# Interface changes in a minibinder against an Enterobacterales porin

Target, a porin from Enterobacterales: MRSNKIKSAIAASALVVMMAAAGQAQALELGAKAGSDFTELDVGMGRQTSGLYLSGNWAKDTKNGRQVGGIGAGFNIPVGPAMINLGAKSVYLQGTTSDNEGVAFPVGGGITIPFTDSLAFYGEGYVAPDALNNSVKSYIEADGGLSWVPFRPLKLKAGYRYVGIDGTAGNPNERIIDGAYLGAELDF

Starting binder: GYDVKVYDMLDNDVTGKDDASKINIYKDSDDTITVEYYYDDEWESDEATFAGDTAVLNTEYYQLFNFTRDGDTLTGYFQFDGRYYRLEAVRQ

Folding the sequences together gives this model.
């Protein structure tokens, strides 16, 4: 019960800094996800356009109190109507069984495929094998589902979120997030 | 210039029927084109440069402009106001 106010203040400060940095030609994205056993906040800059993008997220496992936060960068590549992205993240884990905290540096990418004027499939995945981690043996995350834009700037999502780790020697593997969610995003 | 046709994702020809479908394209050089687009009662323009047969253009209001060329024909994809469109352009 000690640092929750400080962690919330850090997350809010990071959000404010990203919002201030997004004051130029780059698109800003702000989102939230709610599943039965987790919540997540997401921010991004340039995620909806080709070229360089930045990302940030903070997810909390509401059942066991574990937390996963990260920042990332990557590159969006349009292919016909679809958008492919490739990127890397720096991910911080707190409250895991292997250690009270850990760090991973996953790489990965995703794809978004529109199939109507307002509906799209999306999928993303990142992995960090043993050589790219500190305090965990491996890290994997995934996110995928359907998005709907009823009107700009609102995007609604229904999807599935996964975040898992393998523990270091003697520690168990953990599924930190593994569930369906509903989400909303504002794309400016 | 190019003769530009714009389609919605249901393949209806929507050329010139709303702001999203008002697009002009001109060739500037062997590897560059100028794209004119309409927003808020104003025409704006930006230049796109081909790397091989593909060019990409981001603008403040129109997103995901990507173009593929094949001789005198361009095929493009973009989104406006959260909606996805396709264009076909043939050099005049």
């Amino acid at each position: 019960m000690r640092s929750n106010k400080i962690k919330s203040a850090i997350a809010a400060s990071a959000l404010v800094v990203m919002m201030a940095a997004a004051g130029q030609a780059q698109a800003l994205e702000l989102g939230a996800k709610a599943g039965s056993d987790f919540t997540e906040l997401d921010v991004g800059m340039g995620r909806q356009t080709s070229g360089l993008y930045l990302s940030g997220n903070w997810a909390k496992d509401t059942k066991n109190g574990r937390q996963v936060g990260g920042i990332g960068a990557g590159f969006n590549i349009p292919v016909g109507p679809a958008m492919i992205n490739l990127g890397a993240k720096s991910v911080y884990l707190q409250g895991t069984t292997s250690d009270n905290e850990g760090v991973a540096f996953p790489v990965g990418g995703g794809i978004t495929i529109p199939f109507t004027d307002s509906l799209a499939f999306y999928g993303e995945g990142y992995v960090a094998p043993d050589a790219l981690n500190n305090s965990v043996k491996s890290y994997i995350e995934a996110d995928g589902g359907l998005s709907w834009v009823p009107f700009r700037p609102l995007k609604l999502k229904a999807g599935y979120r996964y975040v898992g780790i393998d523990g270091t020697a003697g520690n168990p593997n953990e599924r930190i997030i593994d569930g369906a969610y509903l989400g909303a995003e504002l794309d400016f | 210039g190019y003769d530009v046709k714009v389609y919605d994702m249901l393949d209806n020809d929507v050329t010139g029927k709303d702001d999203a479908s008002k697009i002009n394209i001109y060739k500037d050089s062997d590897d560059t084109i100028t794209v004119e687009y309409y927003y808020d009662d104003e025409w704006e323009s930006d230049e796109a440069t081909f790397a091989g047969d593909t060019a990409v253009l981001n603008t403040e209001y129109y997103q995901l402009f990507n173009f593929t060329r094949d001789g005198d024909t361009l095929t493009g994809y973009f989104q406006f106001d959260g909606r996805y469109y396709r264009l076909e352009a043939v050099r005049q």

All structures and binding outcomes below are computational predictions, and none was measured.

## Asn58Tyr/Gln79Leu

With Asn58Tyr/Gln79Leu, predicted binding fell sharply below that of the starting design, which remained the template (the best design so far). The mutant could not be placed reliably on the target. Binder Asn58 had lain against target Thr49 and hydrogen-bonded to Ser50, whereas Gln79 only grazed target Gln48. A bulky tyrosine may have disrupted that polar fit.

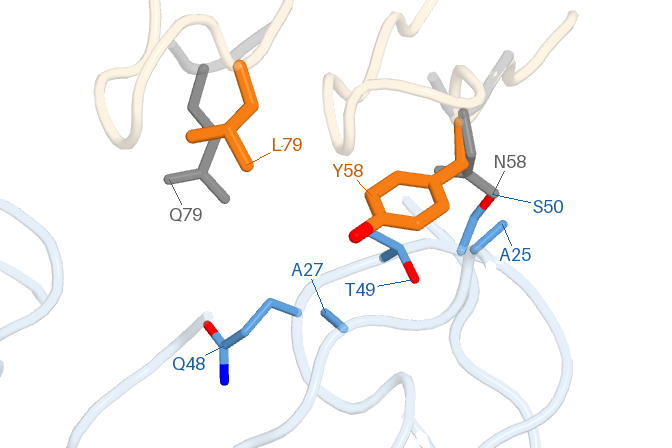
Asn58Tyr/Gln79Leu overlaid on the template pose near target Gln48, Thr49 and Ser50, with old side chains gray, new ones orange and target residues blue. Throughout, dashed lines are the polar contacts of just the one model drawn; the description keeps to bonds found in a majority of the models.

## Asn58Gln/Tyr77Lys/Gly82Lys

Between the template and Asn58Gln/Tyr77Lys/Gly82Lys, the better predicted binder was the template, by far. No dependable complex emerged. The changes lengthened the Ser50-binding amide, removed the ring covering target Gly80 and Pro81, and introduced a positive charge near target Arg152. Any of these could have contributed.

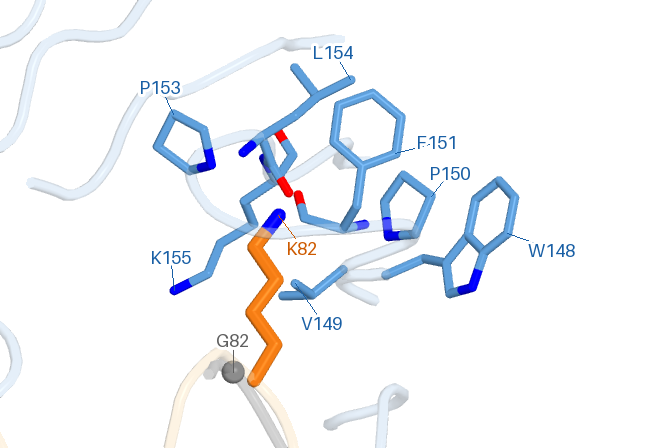
Gly82Lys overlaid on the template pose near target Val149, Pro150 and Phe151.

## Met9Gln/Asn58Leu/Arg83Ile

Under Met9Gln/Asn58Leu/Arg83Ile, modelled binding went down steeply, and the pose became uncertain. Binder Met9 had rested on target Thr116 and Asp117, and Arg83 had hydrogen-bonded to the backbone of target Val149 and Pro150. Leucine and isoleucine side chains cannot form hydrogen bonds, so polar anchors were probably lost at both 58 and 83.

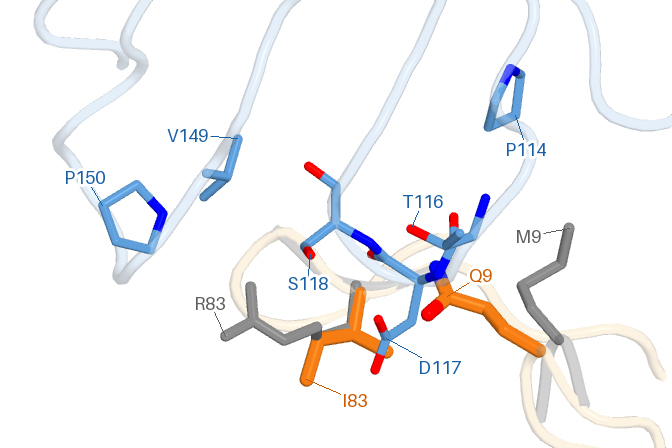
Met9Gln and Arg83Ile overlaid on the template pose near target Thr116, Asp117, Val149 and Pro150.

## Leu64Arg/Asn66Gln/Asp81Lys

The Leu64Arg/Asn66Gln/Asp81Lys mutant was predicted to engage the target far less strongly than the template did. Its placement was unresolved. Binder Leu64 had contacted target Met83, and Asn66 had met target Pro78 and the Gly80 backbone. Binder Asp81 had adjoined target Arg152, where lysine would plausibly turn attraction into repulsion.

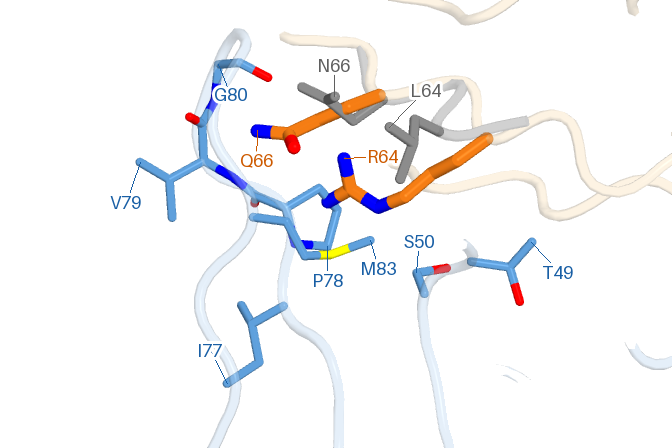
Leu64Arg and Asn66Gln overlaid on the template pose near target Pro78, Gly80 and Met83.

## Asn66Leu/Asp81Glu/Gly82Arg

The predicted grip of Asn66Leu/Asp81Glu/Gly82Arg loosened greatly, leaving no trustworthy pose. Binder Leu66 could not retain the hydrogen bond to target Gly80, Glu81 extended the acidic side chain, and Arg82 may have repelled target Arg152.

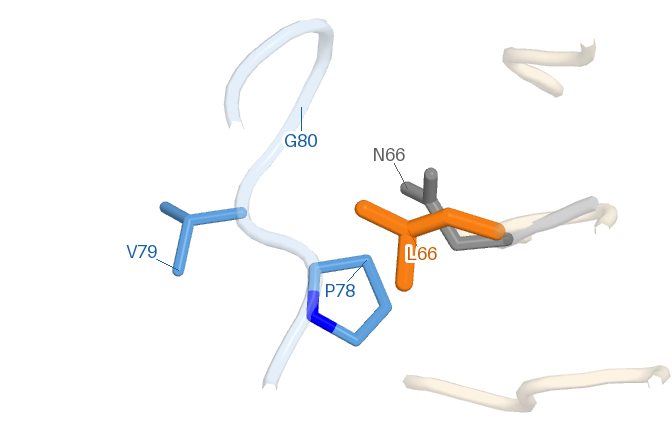
Asn66Leu overlaid on the template pose near target Pro78, Val79 and Gly80.

## Asp8Thr/Gly82Trp

With Asp8Thr/Gly82Trp, predicted affinity rose greatly, and this mutant became the template. Binder Gly82, in a loop, had only brushed the target. Trp82 lay against target Arg152, Asp187 and Phe188 and hydrogen-bonded to the Asp187 backbone, uniting a broad ring surface with a donor. Binder Leu10 also reached target Thr116. Position 8 made no persistent contact before or after, so tryptophan was the likelier cause, although it was not tested alone.

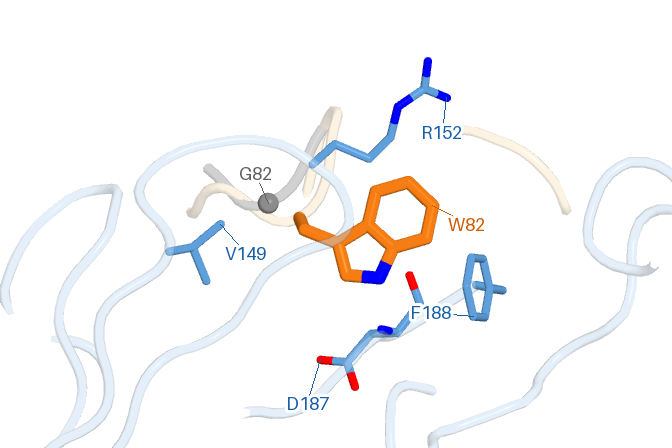
Gly82Trp with target Val149, Arg152, Asp187 and Phe188.

## Val56Ala/Asn66Gln/Trp82Phe

When Val56Ala/Asn66Gln/Trp82Phe was tried, binding dropped, according to the model. Binder Ala56 lost the contact with target Pro78, while Gln66 preserved the contacts of asparagine. Phe82 kept the neighbors of tryptophan and added target Gln48, but lacked a ring donor for the Asp187 backbone. The lost bond and the smaller residue at 56 were both plausible costs.

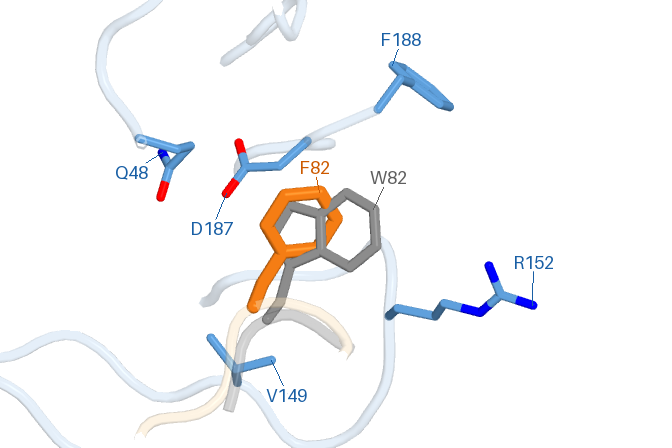
Trp82Phe with target Gln48, Arg152, Asp187 and Phe188.

## Leu10Thr/Leu64Asn/Asn66Met

Of the template and Leu10Thr/Leu64Asn/Asn66Met, the mutant was much the better predicted binder and was carried forward. Binder Leu64 had by then lost steady contact with the target. Asn64 hydrogen-bonded to the backbone of target Gln48 and Ser50 and touched Thr49 and Met83. Met66, on a binder strand, traded the Gly80 hydrogen bond for contact along target Pro78, Val79 and Gly80, a nonpolar stretch that may suit its flexible chain.

Binder Thr10 retained contact with target Thr116. Binder Met9 gained target Pro81 and Trp82 gained Thr49, while Val56 left Pro78. The share of each change could not be separated.

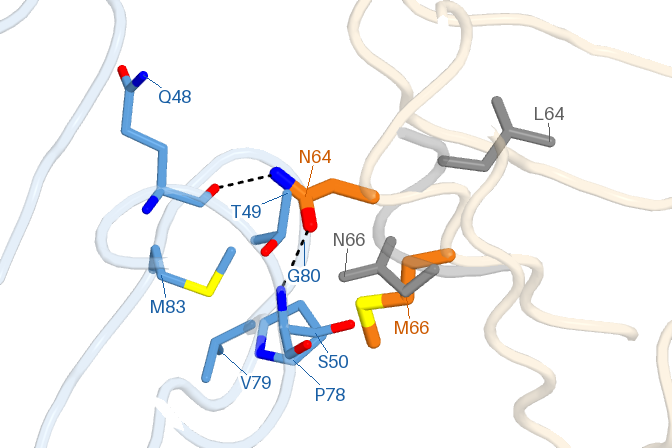
Leu64Asn and Asn66Met with target Gln48 to Ser50, Pro78 to Gly80, and Met83.

## Asn64Arg/Gln79Arg

With Asn64Arg/Gln79Arg, computed binding went down sharply. Binder Arg64 kept only target Met83, losing the backbone hydrogen bonds, and binder Gln63 and Trp82 both left target Thr49. New contacts, including a hydrogen bond from Arg79 to target Gln48, did not compensate. Arginine was probably too long to replace the compact amide at 64.

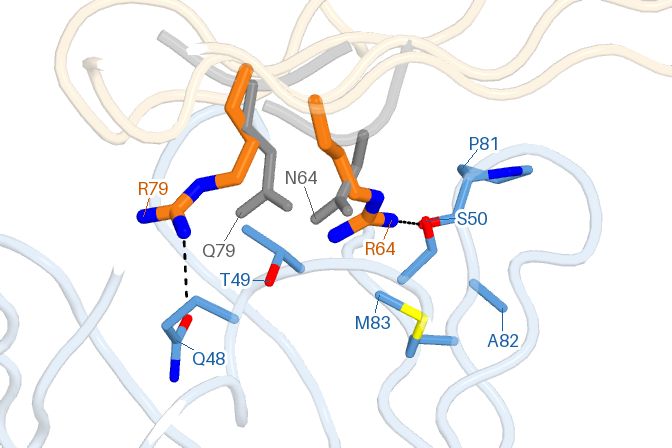
Asn64Arg/Gln79Arg with target Gln48, Thr49, Ser50 and Met83.

## Met9Ala/Asn64Tyr/Trp82Gly

Met9Ala/Asn64Tyr/Trp82Gly engaged the target much more weakly than the template in the prediction. Binder Ala9 retained only target Thr116, Tyr64 met target Pro78 and Met83 without the hydrogen bonds of asparagine, and Gly82 gave up target Asp187 and Phe188. The template's salt bridges, binder Asp81 to target Arg152 and binder Arg83 to target Asp117, also disappeared, suggesting a broadly weakened interface.

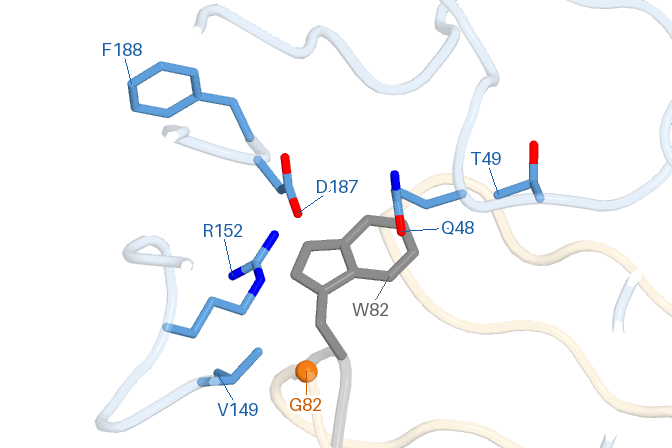
Trp82Gly with target Gln48, Thr49, Arg152, Asp187 and Phe188.

## Tyr77Ile/Asp81Gln/Trp82Thr

The modelled hold of Tyr77Ile/Asp81Gln/Trp82Thr on the target slackened greatly, and no reliable arrangement was found. Both binder rings gave way to smaller, branched side chains, and neutral Gln81 could not form a salt bridge with target Arg152. Surface fit and charge pairing probably suffered together.

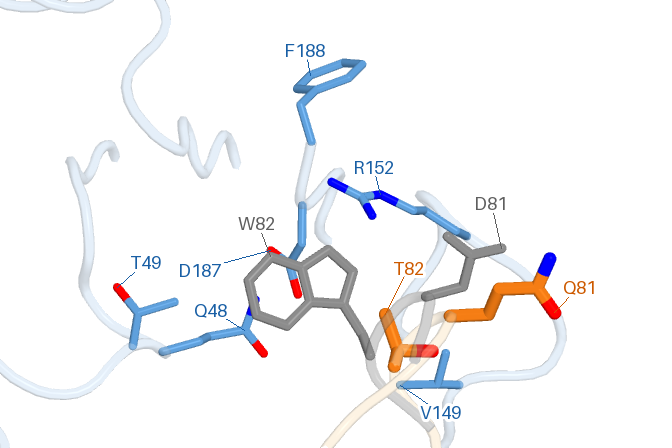
Trp82Thr and Asp81Gln overlaid on the template pose near target Arg152, Asp187 and Phe188.

## Tyr77Val/Asp81Glu

With Tyr77Val/Asp81Glu, predicted affinity fell steeply, and the binding position was uncertain. Valine, on a binder strand, probably could not cover target Gly80 and Pro81 as the flat tyrosine ring had. Glutamate kept the charge at binder position 81, but its extra length may have misaligned the pairing with target Arg152.

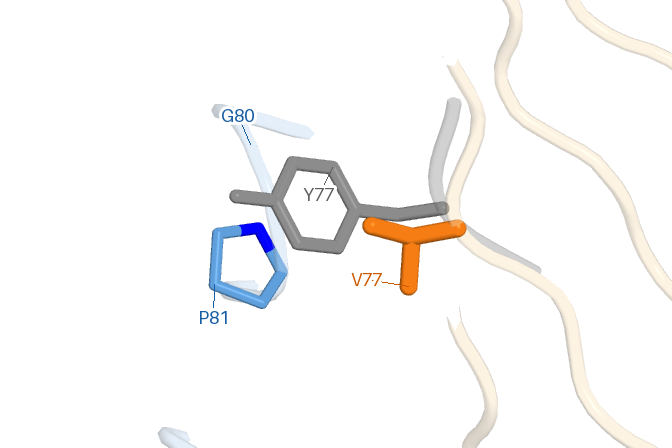
Tyr77Val with target Gly80 and Pro81.

## Asn58Thr/Glu60Trp

When Asn58Thr/Glu60Trp was tried, the model indicated a large drop in binding and gave no credible pose. Threonine may have been too short to keep the hydrogen bond from binder Asn58 to target Ser50. Binder Glu60 had only skirted target Arg152, so its contacts did little to explain the result.

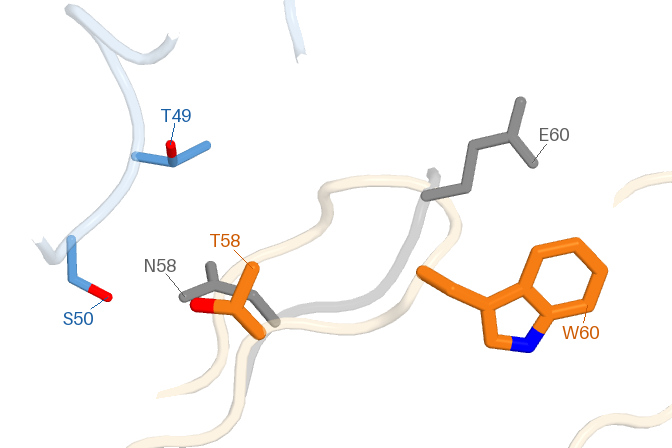
Glu60Trp and Asn58Thr overlaid on the template pose near target Thr49 and Ser50.

## Asp81Trp/Trp82Tyr

Comparing Asp81Trp/Trp82Tyr with the template, the predictions strongly favored the template. Binder Trp81 still touched target Arg152, but without a salt bridge. Tyr82 lost target Thr49 and Arg152 and hydrogen-bonded to the backbone of Phe188 instead of Asp187. Aromatic bulk apparently could not replace the original charge pairing and ring geometry.

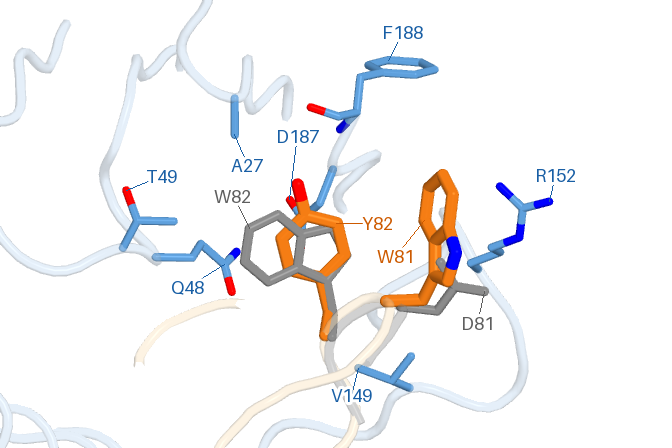
Trp82Tyr and Asp81Trp with target Gln48, Arg152, Asp187 and Phe188.

## Tyr61Phe/Asn64Arg/Arg83Leu

Under Tyr61Phe/Asn64Arg/Arg83Leu, predicted binding declined greatly, with no well-defined complex. Binder Tyr61, which had adjoined target Arg152, lost only its hydroxyl. The likelier causes were removal of the Asn64 amide and of Arg83, since leucine could neither pair with target Asp117 nor hydrogen-bond to the Val149 and Pro150 backbone.

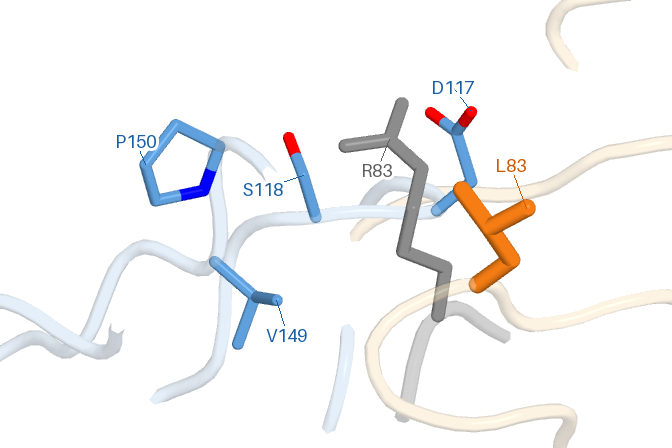
Arg83Leu overlaid on the template pose near target Asp117, Val149 and Pro150.

## Final design and target preferences

The best design was Asp8Thr/Leu10Thr/Leu64Asn/Asn66Met/Gly82Trp. It had a confidently modelled interface and far better predicted binding than the starting design.

Final binder: GYDVKVYTMTDNDVTGKDDASKINIYKDSDDTITVEYYYDDEWESDEATFAGDTAVLNTEYYQNFMFTRDGDTLTGYFQFDWRYYRLEAVRQ

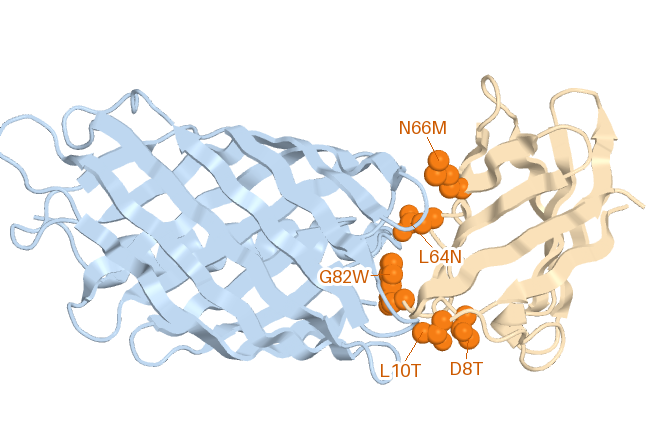
The final complex, with the target pale blue, the binder pale orange and side chains that differ from the start as orange spheres.

The predictions favored compact amides at binder positions 58 and 64, hydrogen-bonding to the target's Gln48 to Ser50 loop. Along target Pro78 to Pro81, they favored flexible Met66 and aromatic Tyr77. Near the target's C-terminus, they favored a large ring with a donor, Trp82, against Arg152, Asp187 and Phe188.

On either side of that tryptophan, the preferred residues complemented target charges: Asp81 paired with Arg152, and Arg83 paired with Asp117 while also bonding to the Val149 and Pro150 backbone. Binder Met9, Thr10 and Tyr84 covered the target's Pro114 to Asp117 segment, with Tyr84 adding a backbone hydrogen bond.

The predictions disfavored replacing Asn58, Asp81 or Arg83, placing arginine or tyrosine at 64, removing the ring at 77, and putting smaller or positively charged residues at 82. Because every mutant combined several changes, these preferences for individual positions remained inferences.